# Designing a nanobody against a glycerol dehydratase reactivation factor

A tyrosine stands on a strand of the target, beside a loop bearing a leucine and an aspartate. Its ring offers a packing surface, and its hydroxyl and backbone can form hydrogen bonds. The target is the glycerol dehydratase reactivation factor from Propionibacteriaceae, possibly a single domain of it, and the binder is a nanobody.

Target sequence: MRIPPAESPTIELFAATGLDERQLSAVLLGVEEEGVPCVVSHREELNPLVLAKSAATSSRLGVGIGMSLDYAVVTLDKLPEARPYIVVQSTSAEAARLLGSNAARIVKRIPLRGFTERNQ

Starting nanobody: QVQLQESGGGLVQAGGSLRLSCAASGSISSIYFMDWDRQAPGKQRELVATISSSGKALYADSVKGRFTISRDNAKNTVYLQMNSLKPEDTAVYYCNAFVEDRGGDNPSYWGQGTQVTVSS

This is the structural model for those sequences.
């Protein structure tokens, strides 16, 4: 299976192994609905902040998603690891989908959805 | 400011058990999640187990099935129950608390560590 060409920049999503597949799928659906490509990689790293920062640094769009424990984290390559852009502690598919949508909306520079409601 | 104090380390024969404790004090409401890490002589520090504020836990493959991380939120204490100990578990064990600080850039706080030695 071929990976997309490098000129097709993507949001990067780094996931800890053993993550809930339904939450991962929901995040990806949210990103896809906004029309921004996203690539998932699995890592042995378990810290969601480290995952998100590493993903953002690897992304040519400068936006990364880290998923571990019951957290999903969106951050930017220019932000410090300890101060990510969005942190959600959630088990619902709706919250995961919204976080994915907002990661893409950061790339598109359009208003985020439900941001203040989801900052837990 | 978060302060962490580990206890419960010691010398134990292979196959034995130990329970480590990490008591947190100070700005406890800022704690995002907590880890146990370990560092053996001549090796890099490695994550052993992590636990979220809701009690969701993940483990390194090397300790799965033998170690259990748990949390007592009323006491602000995290525990590591270590069973079926092996000589390769010999290390200094560190407690680590990751903090979320929307106004600062303060990633985490570490305890001083507690020595665990497993004799063959």
């Amino acid at each position: 299976m071929r990976i997309p060409p490098a000129e097709s920049p993507t949001i990067e999503l780094f996931a800890a192994t053993g993550l809930d597949e339904r939450q991962l799928s929901a995040v990806l659906l949210g990103v896809e609905e906004e029309g921004v490509p996203c690539v998932v990689s699995h890592r042995e790293e378990l810290n969601p902040l480290v995952l998100a920062k590493s993903a953002a640094t690897s992304s040519r769009l400068g936006v990364g998603i880290g998923m571990s424990l019951d957290y999903a984290v969106v951050t930017l390559d220019k932000l410090p690891e300890a101060r990510p852009y969005i942190v959600v502690q959630s088990t619902s598919a709706e919250a995961a989908r919204l976080l994915g949508s907002n990661a893409a909306r950061i790339v598109k520079r359009i208003p985020l959805r439900g941001f203040t409601e989801r900052n837990q | 400011q978060v302060q962490l104090q580990e206890s419960g380390g010691g010398l134990v024969q292979a196959g034995g058990s130990l329970r480590l404790s990490c008591a947190a004090s100070g700005s406890i409401s800022s704690i995002y999640f907590m880890d146990w890490d370990r560092q053996a002589p001549g090796k890099q520090r490695e994550l052993v187990a992590t636990i979220s504020s809701s009690g969701k836990a993940l483990y390194a493959d090397s300790v799965k099935g033998r170690f259990t991380i748990s949390r007592d939120n009323a006491k602000n204490t995290v525990y590591l129950q270590m069973n079926s100990l092996k000589p390769e578990d010999t290390a200094v064990y560190y407690c680590n608390a990751f903090v979320e600080d929307r106004g600062g850039d303060n990633p985490s706080y570490w305890g001083q560590g507690t020595q665990v030695t497993v004799s063959s």

Every structure here, and every gain, loss or tie, is a computational estimate rather than a measurement. Numbering runs sequentially along each chain and follows no antibody scheme. Each step makes replacements in the best binder so far, called the reference, and is compared with it.

Step 1. Predicted effect on affinity, Tyr32Ser with Ser52Gly: strongly detrimental. In the reference, Tyr32 in CDR1 packs against the target's Tyr71 and Val87, while Ser52 in CDR2 lies against the target's Leu69 and Tyr71 and hydrogen-bonds to its Asp70. The variant cannot be placed reliably. Losing both a ring and a bonding hydroxyl plausibly explains this.

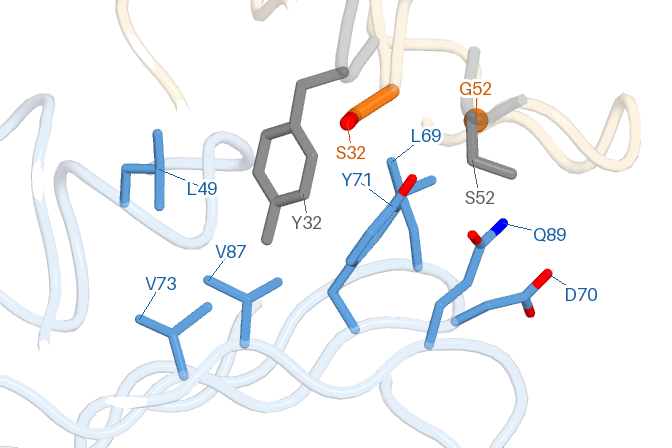
Ser52Gly and Tyr32Ser near target Leu69, Asp70, Tyr71 and Val87, with old side chains gray, new ones orange and target residues blue. These views use one predicted model apiece and draw its polar contacts as dashes; the text counts only contacts that most of the models share.

Step 2. Put simply, Thr50Asp with Asp105Tyr is predicted to make this binder stick much less tightly. Thr50 in CDR2 rests on the target's Leu46 and Leu69, while Asp105 in CDR3 only grazes its Ala82 and Arg83. No dependable complex emerges. Burying a charge against leucines is a likely cost, though either replacement could be responsible.

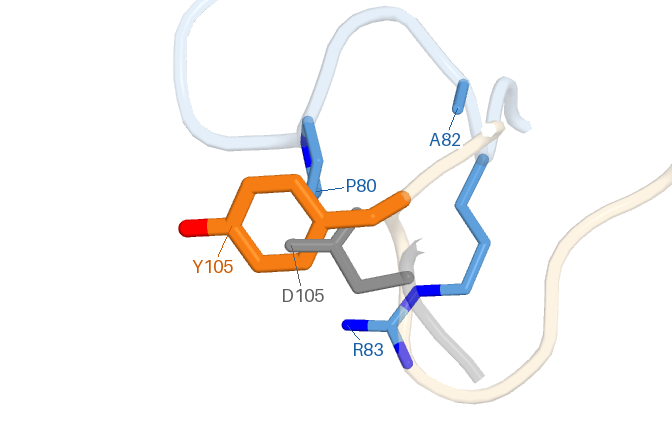
Asp105Tyr near target Pro80, Ala82 and Arg83, overlaid on the earlier complex.

Step 3. Were the binder to take on Lys56Thr, Arg102Pro and Pro107Val, the expected result would be a loss of binding. Lys56 in CDR2 lies against the target's Leu69, Pro107 in CDR3 meets its Ala82, and Arg102 has no lasting partner. The variant's position is uncertain, but threonine may be too short to replace lysine's hydrocarbon stem.

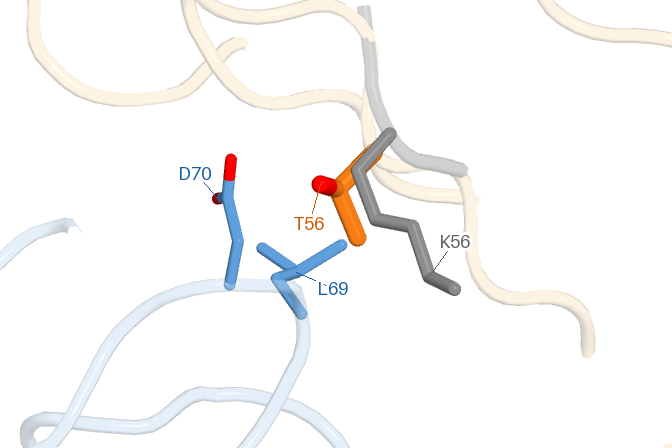
Lys56Thr near target Leu69 and Asp70, overlaid on the earlier complex.

Step 4. The combination of Asp35Tyr, Phe98Tyr and Gly104Lys is worth a look, because it leaves predicted binding about the same. Tyr98 in CDR3 settles against the target's Leu49, which Phe98 only brushes. Position 35 in CDR1 still skims the target's Asn47, and Lys104 gives up glycine's faint contact with its Arg83. These marginal positions seem tolerant, and the reference stays.

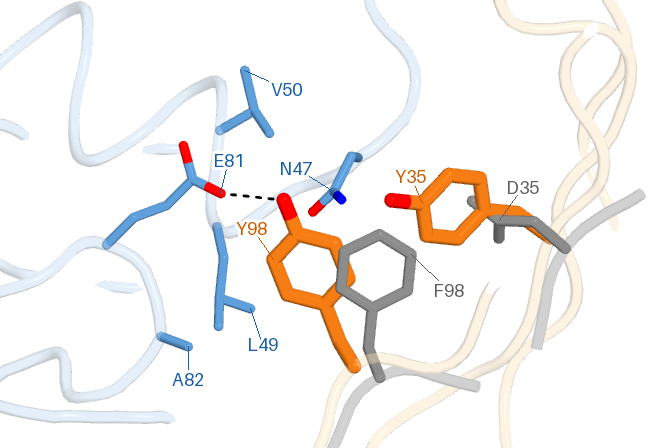
Phe98Tyr and Asp35Tyr near target Asn47 and Leu49.

Step 5. Introduced into the binder, Ser52Thr and Ser54Thr give a computed affinity that is badly compromised. Both CDR2 serines hydrogen-bond to the target's Asp70, and the variant has no credible docking arrangement. Threonine keeps the hydroxyl but adds a methyl group, which suggests that space is tight at one or both positions.

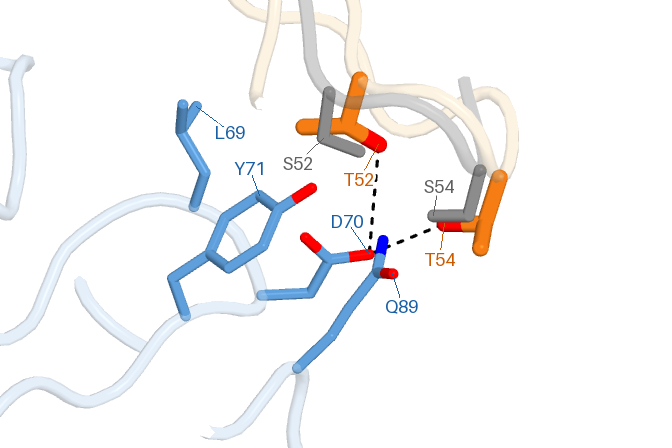
Ser52Thr and Ser54Thr near target Leu69, Asp70 and Tyr71.

Step 6. With Tyr32Trp, Ser52Asn and Phe98Ile, the variant's modelled grip is far looser than before. Its new contacts cannot be trusted. Tryptophan may crowd the target's Tyr71 and Val87, and asparagine may not fit where Ser52 meets the target's Asp70. Ile98 also removes a ring near the target's Leu49.

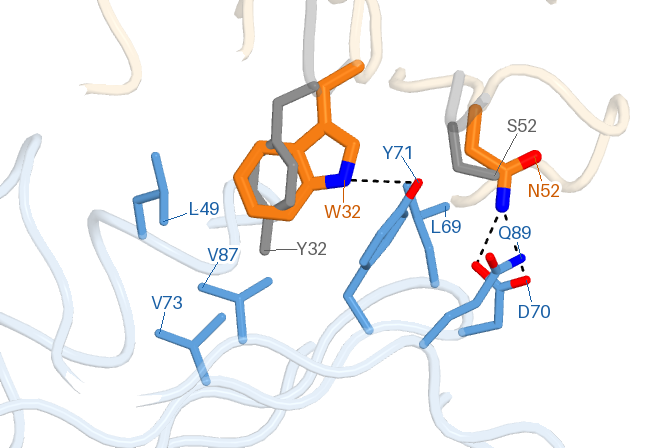
Tyr32Trp and Ser52Asn near target Asp70, Tyr71 and Val87.

Step 7. Predicted effect on affinity, Leu58Phe with Tyr59Pro and Asp105Ser: strongly detrimental. Leu58 in CDR2 nestles against the target's Leu46 and Leu69, whereas Tyr59 and Asp105 make only glancing contact. The complex is left undefined. Phenylalanine may overfill the leucine patch, or proline, which lacks an amide hydrogen, may disturb the binder's strand.

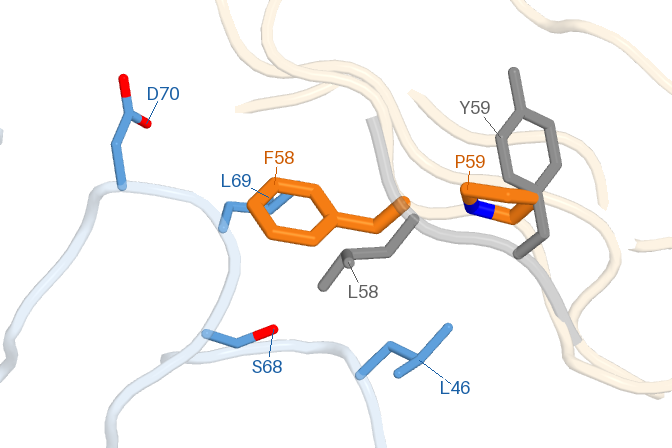
Leu58Phe and Tyr59Pro near target Leu46 and Leu69, overlaid on the earlier complex.

Step 8. Put simply, Ser53Thr with Arg102Pro is predicted to make this binder stick more tightly. Thr53 in CDR2 keeps serine's backbone hydrogen bond to the target's Tyr71 and its bond to the target's Gln89, and adds a side-chain bond to Tyr71. Pro102 gains a backbone bond to the target's Arg83, perhaps by stiffening CDR3. Either replacement may contribute, and both enter the new reference.

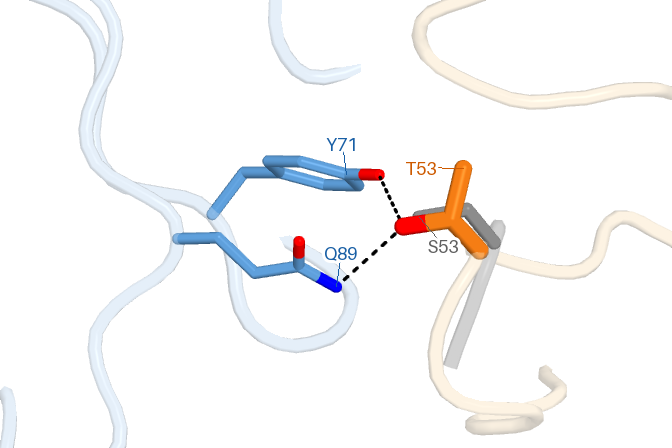
Ser53Thr near target Tyr71 and Gln89.

Step 9. Were the binder to take on Ser52Tyr, Ser54His and Ala57Leu, the expected result would be a large loss of binding. Rings replace both serines that bond to the target's Asp70, and leucine enlarges a CDR2 residue that scarcely reaches its Leu69. No reliable arrangement is found, consistent with crowding around this target loop.

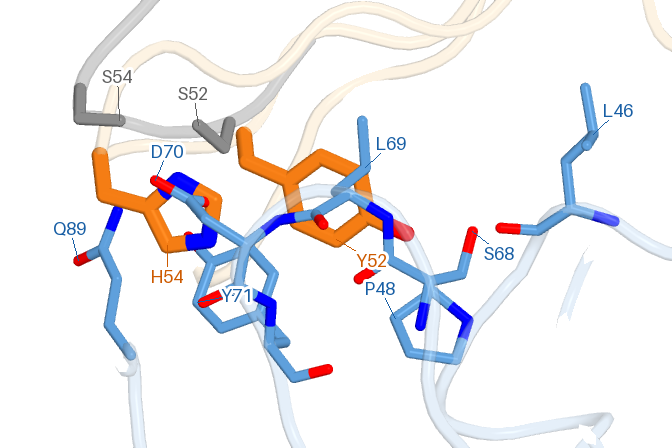
Ser52Tyr and Ser54His near target Leu69, Asp70 and Tyr71, overlaid on the earlier complex.

Step 10. Ala57Val with Leu58Val is worth a look, because it greatly impairs predicted binding. The variant's placement is unresolved. Valine is hydrophobic but shorter than Leu58, so it may fail to span the target's Leu46 and Leu69. The extra bulk at binder position 57 could also matter.

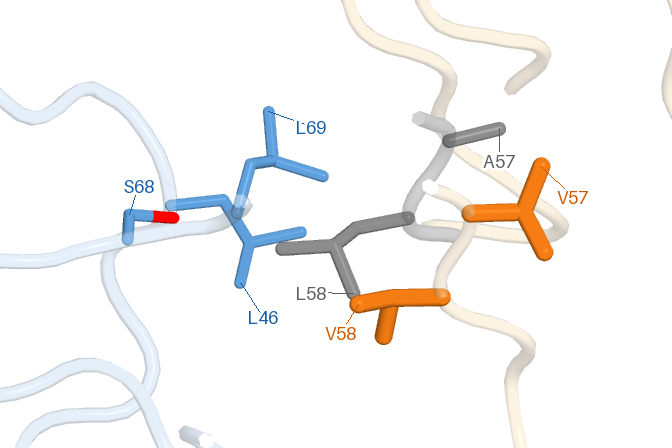
Leu58Val and Ala57Val near target Leu46, Ser68 and Leu69.

Step 11. Introduced into the binder, Ala57Tyr, Pro102Glu and Pro107Leu give a computed affinity that is severely compromised. The reference's prolines meet the target's Arg83 and Ala82, but the variant finds no convincing fit. Removing both may loosen CDR3, and Ala57 is again enlarged, so the cause remains open.

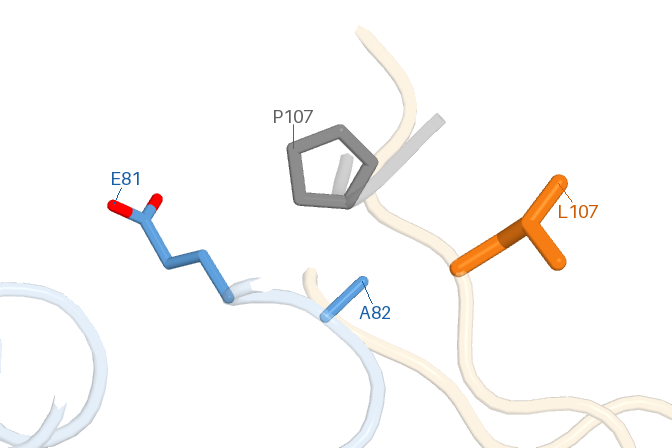
Pro107Leu near target Glu81 and Ala82, overlaid on the earlier complex.

Step 12. With Tyr32Phe and Asn106Leu, the variant's modelled grip is far tighter than before. Phe32 keeps the backbone bond to the target's Tyr71 and packs on its Tyr71 and Val87, where the reference's tyrosine packs on its Leu49 and Val87. Asn106 in CDR3 has no stable partner, but Leu106 covers the target's Leu49 and bonds backbone to backbone with its Ala82. The binder's Asp105 also gains a salt bridge to the target's Arg83, while Lys56 and Phe98 lose contact with the target's Asp70 and Asn47, respectively. Less polar side chains appear to suit this hydrophobic surface, and the pair is carried forward.

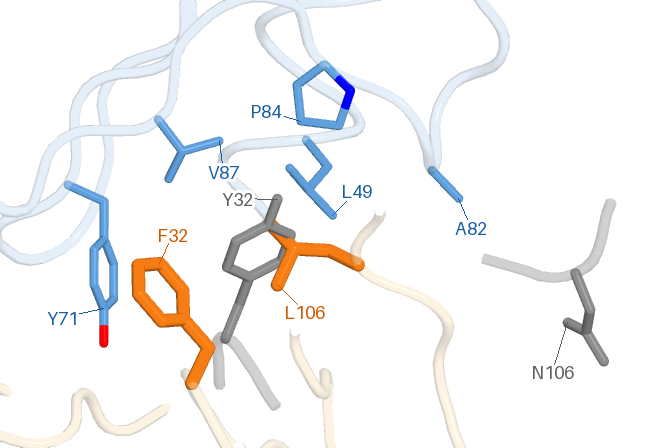
Tyr32Phe and Asn106Leu near target Leu49, Tyr71, Ala82 and Val87.

Step 13. Predicted effect on affinity, Ser30Arg with Thr53Asn and Ser108Thr: strongly detrimental. Positions 30 and 108 have no persistent target contact before or after. Asn53 retains threonine's bonds and adds a side-chain bond to the target's Tyr71. Elsewhere, the binder's Phe33 leaves the target's Leu49, Asp105 stops packing on its Arg83, and Phe98 regains its Asn47. These shifts do not clearly explain so large a drop.

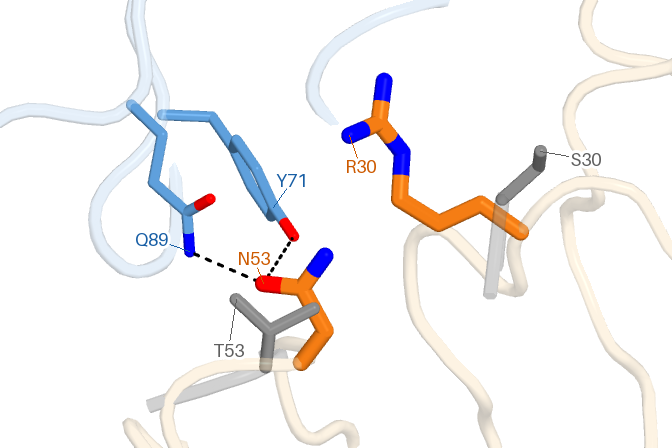
Thr53Asn and Ser30Arg, with target Tyr71 and Gln89.

Step 14. Put simply, Leu106Asn with Pro107Gly is predicted to make this binder stick less tightly. Asn106 loses leucine's packing on the target's Leu49 and its backbone bond to the target's Ala82, while position 107 remains peripheral. The binder's Asp35 and Leu47 gain contact with the target's Asn47, and Phe98 with its Pro84, but these gains apparently cannot make up for the leucine.

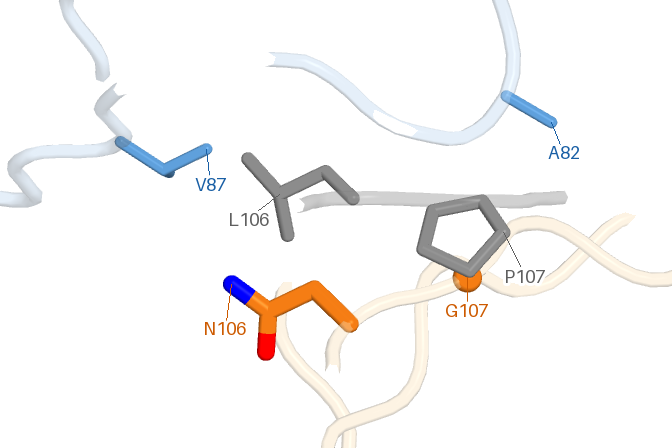
Leu106Asn and Pro107Gly near target Ala82 and Val87, with the old binder overlaid on the new complex.

Step 15. Were the binder to take on Ser54Trp and Phe98Ala, the expected result would be a large loss of binding. Trp54 trades the hydrogen bond to the target's Asp70 for packing on its Tyr71 and Gln89, and Ala98 hardly reaches its Leu49. The binder's Phe33 and Thr53 also lose contacts with the target's Tyr71 and Gln89, respectively. The added bulk seems to displace useful interactions.

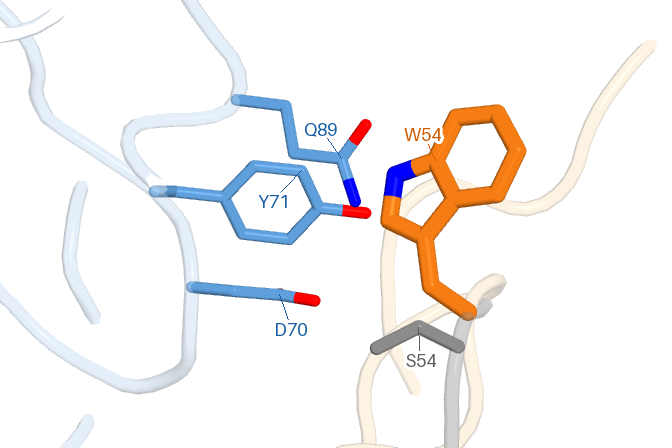
Ser54Trp near target Asp70, Tyr71 and Gln89.

Step 16. The combination of Ser30Arg, Thr53Asn and Pro107Gly is worth a look, because it improves predicted binding. Arg30 stays unengaged, and Asn53 bonds to the target's Tyr71 and Gln89 through its side chain, losing the backbone bond. The gains at the target's Asn47 and Pro84 from step 14 recur, although the Arg83 salt bridge disappears and the binder's Leu106 moves from the target's Leu49 to its Pro84. This variant differs from step 13 only in having Gly107 and keeping Ser108, so a flexible glycine may help CDR3 settle when Leu106 is present. It becomes the reference.

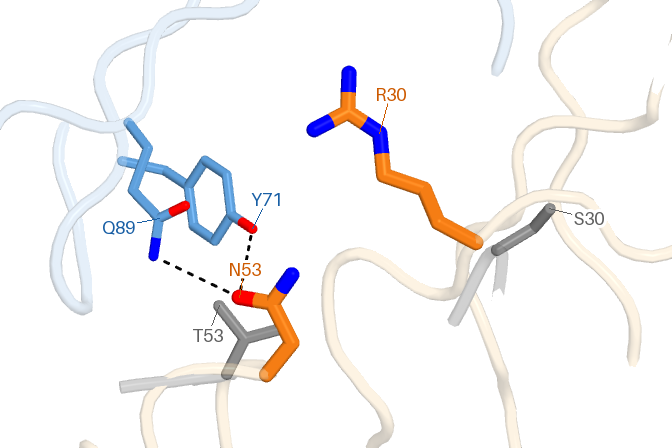
Thr53Asn and Ser30Arg, with target Tyr71 and Gln89.

Step 17. Introduced into the binder, Ile51Leu, Ser54Lys and Leu106Val give a computed affinity that is badly compromised. Ile51 in CDR2 only skims the target's Leu69, but Ser54 bonds to its Asp70 and Leu106 covers its Pro84. No trustworthy complex results. Lysine may be too long despite its complementary charge, and valine too short.

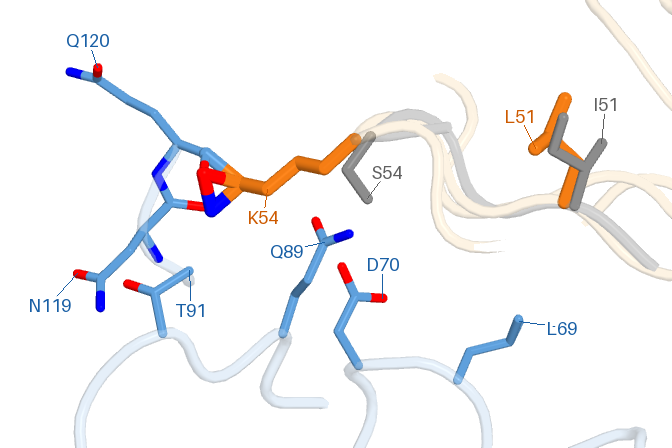
Ser54Lys and Ile51Leu near target Leu69, Asp70 and Gln89.

Step 18. With Tyr59Trp and Leu106Ile, the variant's modelled grip is far looser than before. Position 59 still grazes the target's Leu46, and position 106 still packs on its Pro84. A like-charge approach between the binder's Asp61 and the target's Glu44 even disappears. The contacts do not explain this loss.

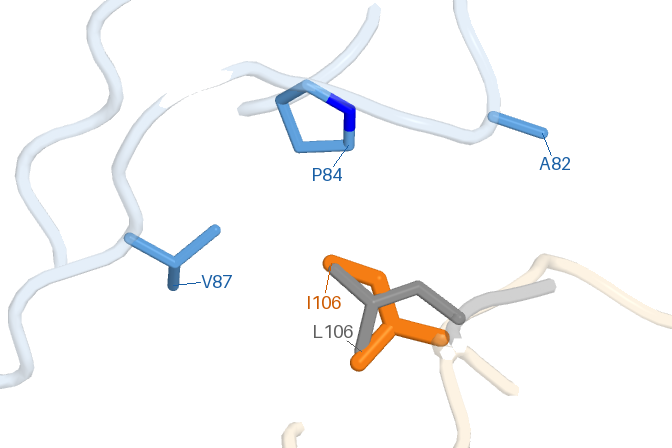
Leu106Ile near target Ala82, Pro84 and Val87.

The best design overall comes from step 16. It carries Ser30Arg, Tyr32Phe, Ser53Asn, Arg102Pro, Asn106Leu and Pro107Gly, has a confidently modelled interface, and is predicted to bind far better than the start.

Final nanobody: QVQLQESGGGLVQAGGSLRLSCAASGSISRIFFMDWDRQAPGKQRELVATISNSGKALYADSVKGRFTISRDNAKNTVYLQMNSLKPEDTAVYYCNAFVEDPGGDLGSYWGQGTQVTVSS

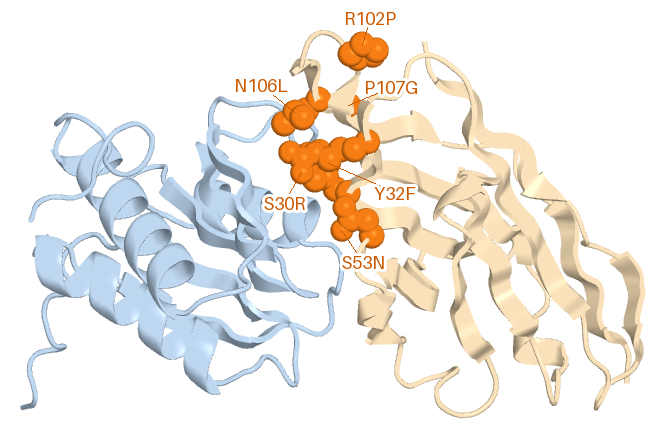
The final complex, with the target pale blue, the binder pale orange and side chains that differ from the start as orange spheres.

What does this target want? Because replacements always come in groups, the preferences at single positions are inferences. The predictions favor phenylalanines at binder positions 32 and 33 around the target's Tyr71, with a polar residue at 53 bonding to its Tyr71 and Gln89. They favor small serines at 52 and 54 for the target's Asp70, and Thr50, Lys56 and Leu58 against the patch formed by its Leu46 and Leu69. In CDR3, they favor an aromatic ring at 98 and leucine at 106 over the target's Leu49, Pro84 and Val87, accompanied by Pro102 and Gly107. They argue against replacing either Asp70-binding serine, enlarging Ala57, putting charge against the leucine patch, or exchanging Leu58 or Leu106 even for similar hydrophobic residues.